Recognition of the thioesterase YigI by a designed antibody Fv

The target was YigI, a medium/long-chain acyl-CoA thioesterase from Rhodospirillaceae. Every structure and outcome described here came from computed models of the complex, and none was measured.

Target sequence: MTEPLNKDQVQTLLDDSPYIGFMNLEVVSMDLDKDEIVIKMPMRPEFERRVGTGQYHGGAIAALIDIAGDYALVMKVGGGVPTINFRVDFLRPGTNTSLTATATTRRLGRSVAVVDIDVHDDQGKLCAVGRGTYSPNVG

Starting design: VH: EVQLVESGGGLVQPGGSLRLSCAASGFTFSRSAMTWVRQAPGKGLEWVSYIALPRDDAYYADSVKGRFTISRDNSKNTLYLQMNSLRAEDTAVYYCARNRLDGSPDGREVWGQGTLVTVSS VL: DIQMTQSPSSLSASVGDRVTITCQASQDIGDDLNWYQQKPGKAPKLLIYDADSLETGVPSRFSGSGSGTDFTFTISSLQPEDIATYYCQQDYGNTFTFGQGTKVEIK

Residues are numbered sequentially along each chain, not by an antibody convention.

The starting Fv sat over the target loop running from D121 to L126. Heavy-chain Y50 and light-chain F96 rested against target Q123, while heavy-chain L101 and D102, in CDR-H3, lay along target H120 and G124 to L126. On one flank, light-chain D32, D50 and D91 formed salt bridges with a basic patch made of target R92 and K125. On the other, heavy-chain R31 and R55 paired with E36 and E26 on the target's strands.

1. The first candidate carried heavy-chain G103R, replacing a CDR-H3 glycine that had no lasting contact with the target. The modelled interface deteriorated sharply, and the starting design remained the running best. The Fv could no longer be placed reliably, so there were no contacts to explain why arginine fared poorly in this background.

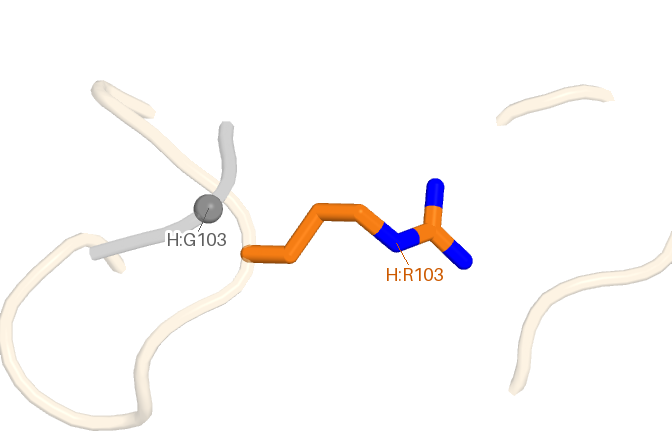
Heavy-chain G103R is laid onto the earlier pose, with the old side chain gray and the new one orange; target residues, blue in close-ups, are too distant to be drawn. Dashes in these pictures mark polar contacts in a single prediction; the text counts only contacts that most of the models share.

2. Light-chain F96R replaced the CDR-L3 ring that lay against target Q123. The modelled interface improved greatly, and this candidate became the running best. The arginine hydrogen-bonded to Q123, heavy-chain N99 bonded to the backbone of the same residue, and heavy-chain Y59 gained packing and a hydrogen bond with target D122. The glutamine's polar amide probably suited a hydrogen-bond donor better than a nonpolar ring.

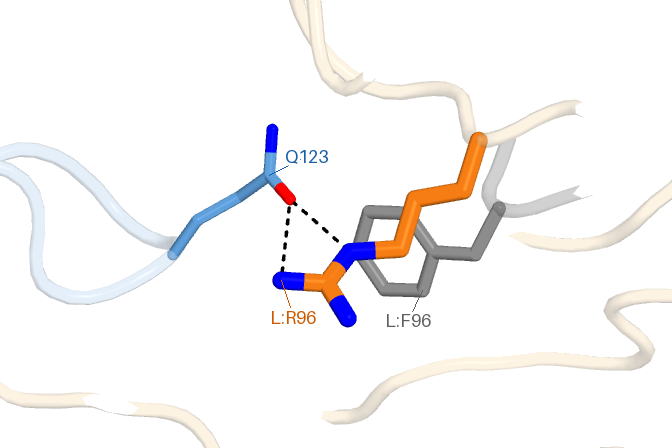
Light-chain F96R is shown with target Q123.

3. In CDR-L1, light-chain D32Y removed an aspartate that formed salt bridges with target R92 and K125. The modelled interface deteriorated, and the replacement was dropped. Tyrosine lay against both basic residues and hydrogen-bonded to the backbone of target P93. Contacts also shifted elsewhere, with heavy-chain Y50 losing its hold on target D122 and Q123. The new contacts apparently did not repay the loss of a charge that matched the basic patch.

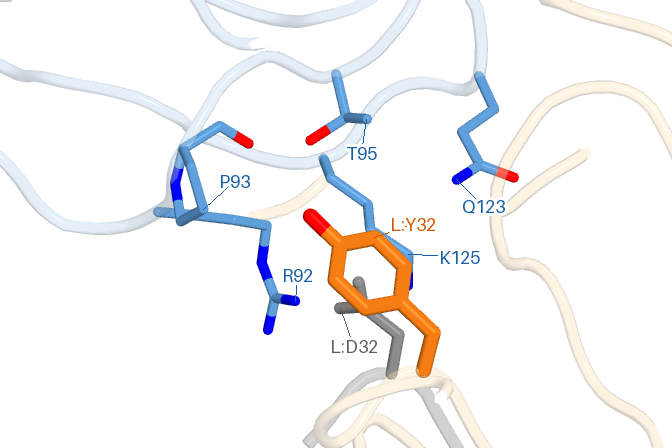
Light-chain D32Y is shown with target R92, P93, T95, Q123 and K125.

4. Heavy-chain D102H altered a CDR-H3 aspartate that paired with target R92, lay against K125 and L126, and hydrogen-bonded to the L126 backbone. Its own backbone bonded to target H120 and G124. The modelled interface was essentially unchanged, so the running best kept aspartate. Histidine lost the salt bridge and the bond to L126 but preserved the packing and the bonds from its own backbone, suggesting that a negative charge was dispensable here.

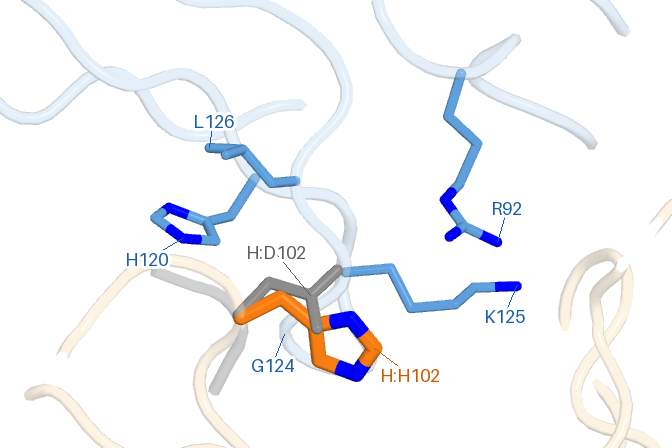
Heavy-chain D102H is shown with target R92, H120, G124, K125 and L126.

5. Heavy-chain D102M put methionine in place of the same aspartate, the partner of target R92 and L126. With this replacement the modelled interface deteriorated, and aspartate again stayed. Methionine kept and lost the same contacts as histidine, so these did not explain the difference. A polar side chain may simply have been more at home beside a charged patch and a backbone group left without its partner.

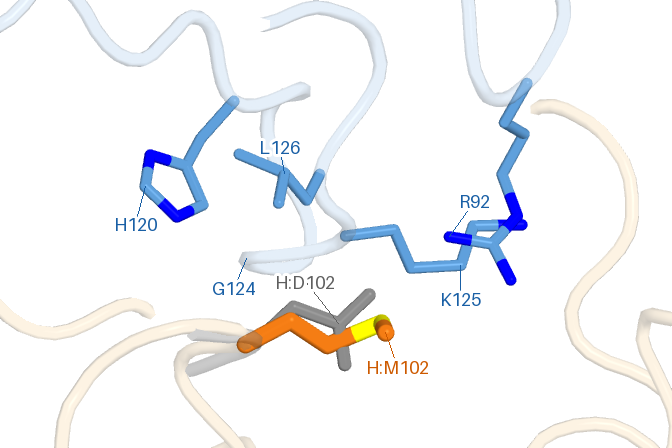
Heavy-chain D102M is shown with target R92, H120, G124, K125 and L126.

6. Heavy-chain L53F enlarged a CDR-H2 leucine whose backbone hydrogen-bonded to target K40. The modelled interface improved, and F53 joined light-chain R96 in the running best. The ring only grazed target T100, H120, D121, D122 and G124. It may have filled the space between the strands and the loop more fully, although no single contact accounted for the gain.

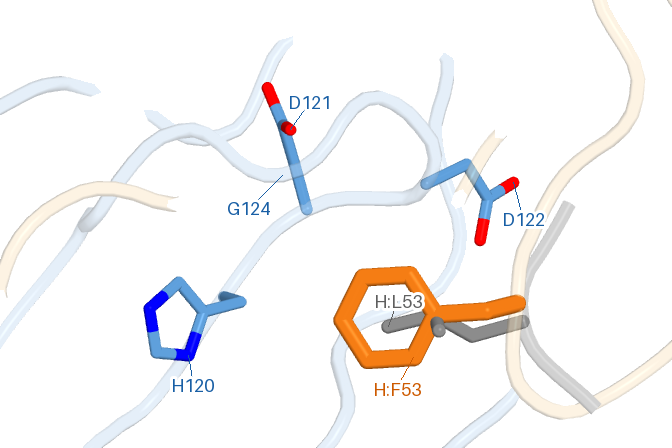
Heavy-chain L53F is shown with target H120, D121, D122 and G124.

7. Light-chain N94H changed a CDR-L3 asparagine that hydrogen-bonded to the backbone of target N96. A marked deterioration of the modelled interface followed, and asparagine was retained. Histidine kept that bond and added packing against N96, so the local contacts offered no explanation. Elsewhere, a salt bridge between heavy-chain D57 and target K40 disappeared, which may have contributed.

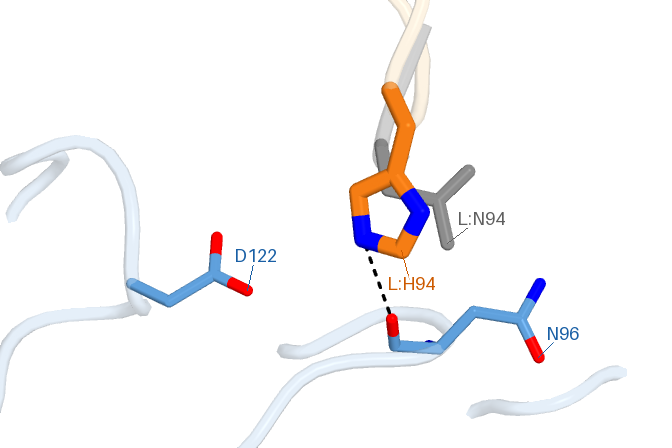
Light-chain N94H is shown with target N96 and D122.

8. Heavy-chain D57L removed the CDR-H2 aspartate that paired with target K40 but also sat near the like charge of target D122. The modelled interface deteriorated severely, leaving the running best as it was. Leucine made only glancing contact with target S98 and D122. The attraction to lysine was probably worth more than any relief from repulsion.

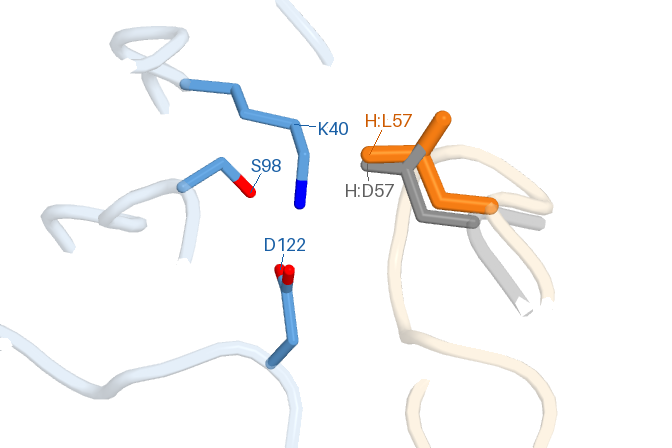
Heavy-chain D57L is shown with target K40, S98 and D122.

9. This candidate combined heavy-chain P54F and G103R. The CDR-H2 proline had rested on target V28, K40 and T100, while the glycine still lacked a steady partner. The modelled interface improved, and both replacements entered the running best. F54 lay across target V28, S29 and V38, and R103 ran along target L126 and V129 and formed a salt bridge with D118. A ring on valines and an arginine beside an acid were both plausible gains, but neither could be credited separately. Since G103R alone had fared badly in the starting design, its effect seemed to depend on the surrounding sequence.

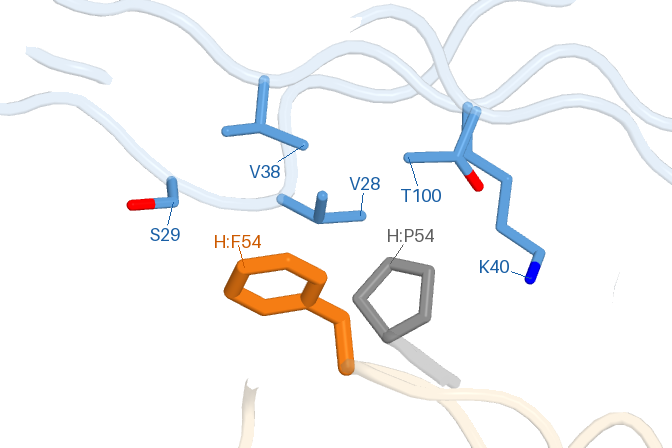
Heavy-chain P54F is shown with target V28, S29, V38, K40 and T100.

10. Heavy-chain R100Q neutralized a CDR-H3 arginine that only brushed target Q123 and G124. The modelled interface deteriorated, and the candidate was set aside. Glutamine brushed the same residues, but among other shifts, target K125 lost its salt bridge with light-chain D50 and its packing with heavy-chain D102. The arginine may have acted indirectly, by holding neighbouring binder loops in position.

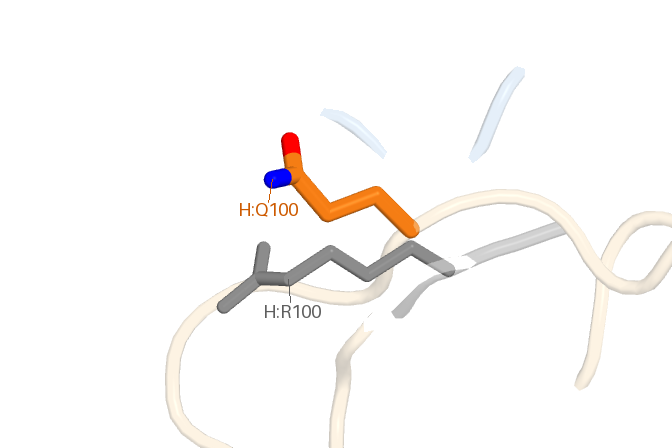
Heavy-chain R100Q is shown with no target residue near enough to be drawn.

11. Heavy-chain Y50K and light-chain R96T were made together. The tyrosine had lain against target D122 and Q123, and the arginine had hydrogen-bonded to Q123. The modelled interface deteriorated greatly, and neither replacement was kept. No dependable pose emerged. Disturbing the site for Q123 from both chains was a likely cause, though the blame could not be apportioned.

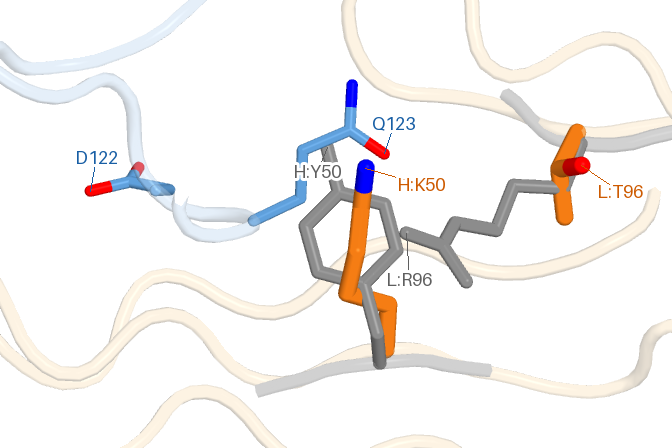
Heavy-chain Y50K and light-chain R96T are laid onto the earlier pose beside target D122 and Q123.

12. Heavy-chain F54L was paired with light-chain D32Y, replacing the ring on target V28, S29 and V38 and the acid facing target R92 and K125. The result was a steep deterioration of the modelled interface, and the running best stood. Leucine touched target T100 instead, while tyrosine again traded salt bridges for packing and a bond to the target P93 backbone. D32Y had already been unfavorable alone, so the share due to the smaller side chain at heavy-chain position 54 remained uncertain.

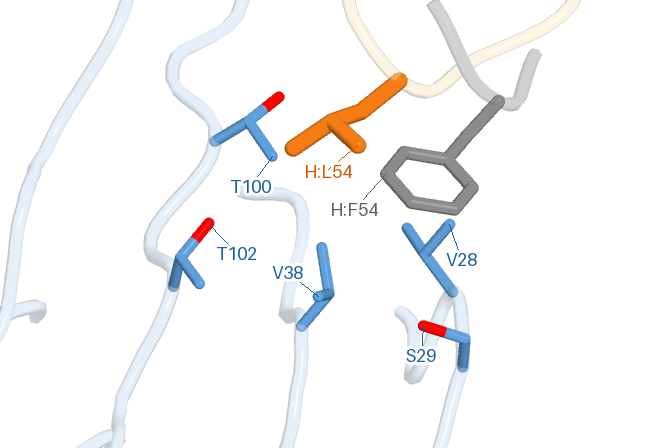
Heavy-chain F54L is shown with target V28, S29, V38, T100 and T102.

13. Light-chain D50E lengthened by one methylene a CDR-L2 acid that bridged target R92 and K125. The modelled interface deteriorated markedly, and aspartate was kept. Glutamate still paired with R92 but no longer with K125, and heavy-chain D102 lost its own salt bridge to R92. This charged network appeared to depend on side-chain reach as well as charge.

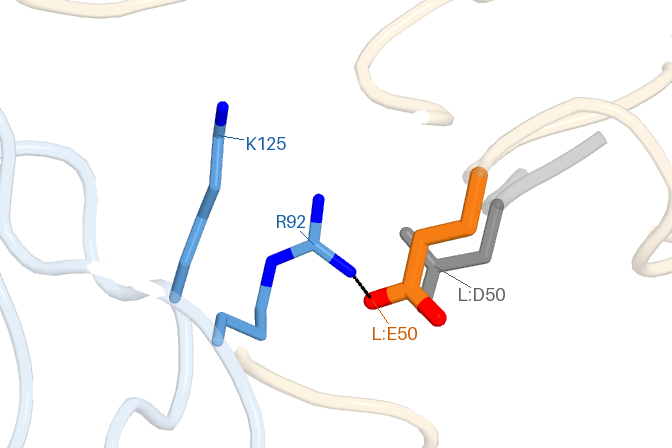
Light-chain D50E is shown with target R92 and K125.

14. Heavy-chain A52N replaced a small CDR-H2 residue resting on target D122. The modelled interface held about level, and the running best kept alanine. Asparagine added a hydrogen bond to D122, but heavy-chain F54 exchanged target S29 and V38 for E26 and K40, and heavy-chain R55 lost its salt bridge with E26. The gains and losses probably offset each other.

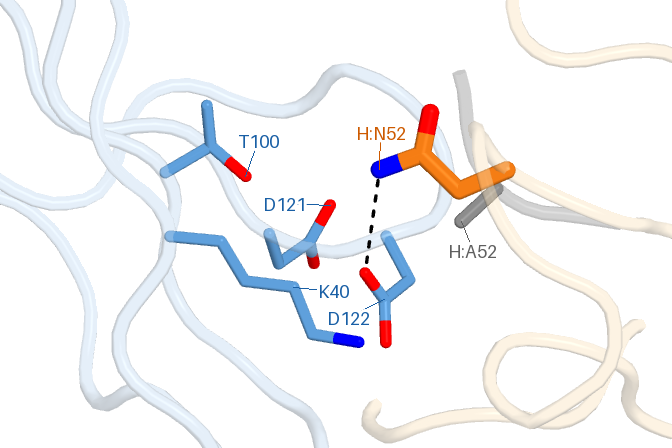
Heavy-chain A52N is shown with target K40, T100, D121 and D122.

The best design overall was the ninth candidate, carrying light-chain F96R and heavy-chain L53F, P54F and G103R. Its modelled interface was greatly improved over the start and was predicted with confidence.

Final design: VH: EVQLVESGGGLVQPGGSLRLSCAASGFTFSRSAMTWVRQAPGKGLEWVSYIAFFRDDAYYADSVKGRFTISRDNSKNTLYLQMNSLRAEDTAVYYCARNRLDRSPDGREVWGQGTLVTVSS VL: DIQMTQSPSSLSASVGDRVTITCQASQDIGDDLNWYQQKPGKAPKLLIYDADSLETGVPSRFSGSGSGTDFTFTISSLQPEDIATYYCQQDYGNTRTFGQGTKVEIK

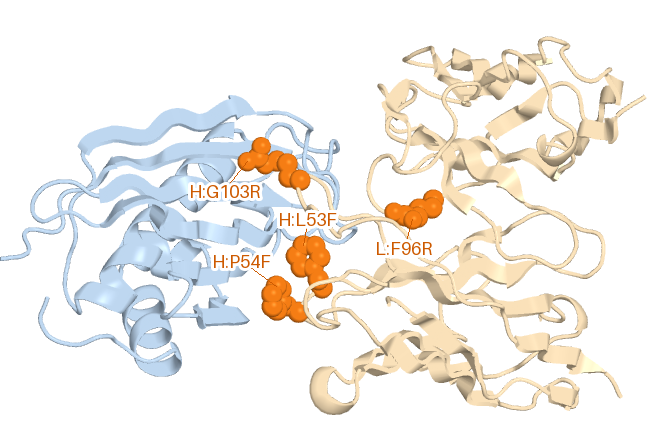
The whole final complex is shown with the target pale blue, the binder pale orange and the side chains that differ from the start as orange spheres.

Against this target, the predictions favor a binder that surrounds D122 and Q123 with hydrogen-bonding and aromatic side chains, notably light-chain R96 supported by heavy-chain Y50, Y59 and N99. Facing target R92 and K125, they favor short acids at light-chain positions 32 and 50, with aspartate or histidine at heavy-chain 102. Toward the strands, they favor phenylalanine at heavy-chain 53 and an aspartate at 57 to meet target K40. Heavy-chain F54 and R103, which reached the target's V28 and D118 patches respectively, are supported only as a pair in the improved background. The predictions argue against trading salt bridges for nonpolar bulk, lengthening light-chain D50 or stripping target Q123 of its partners. They also favor keeping light-chain N94 and heavy-chain R100, whose modest direct contacts understated the computed cost of replacing them.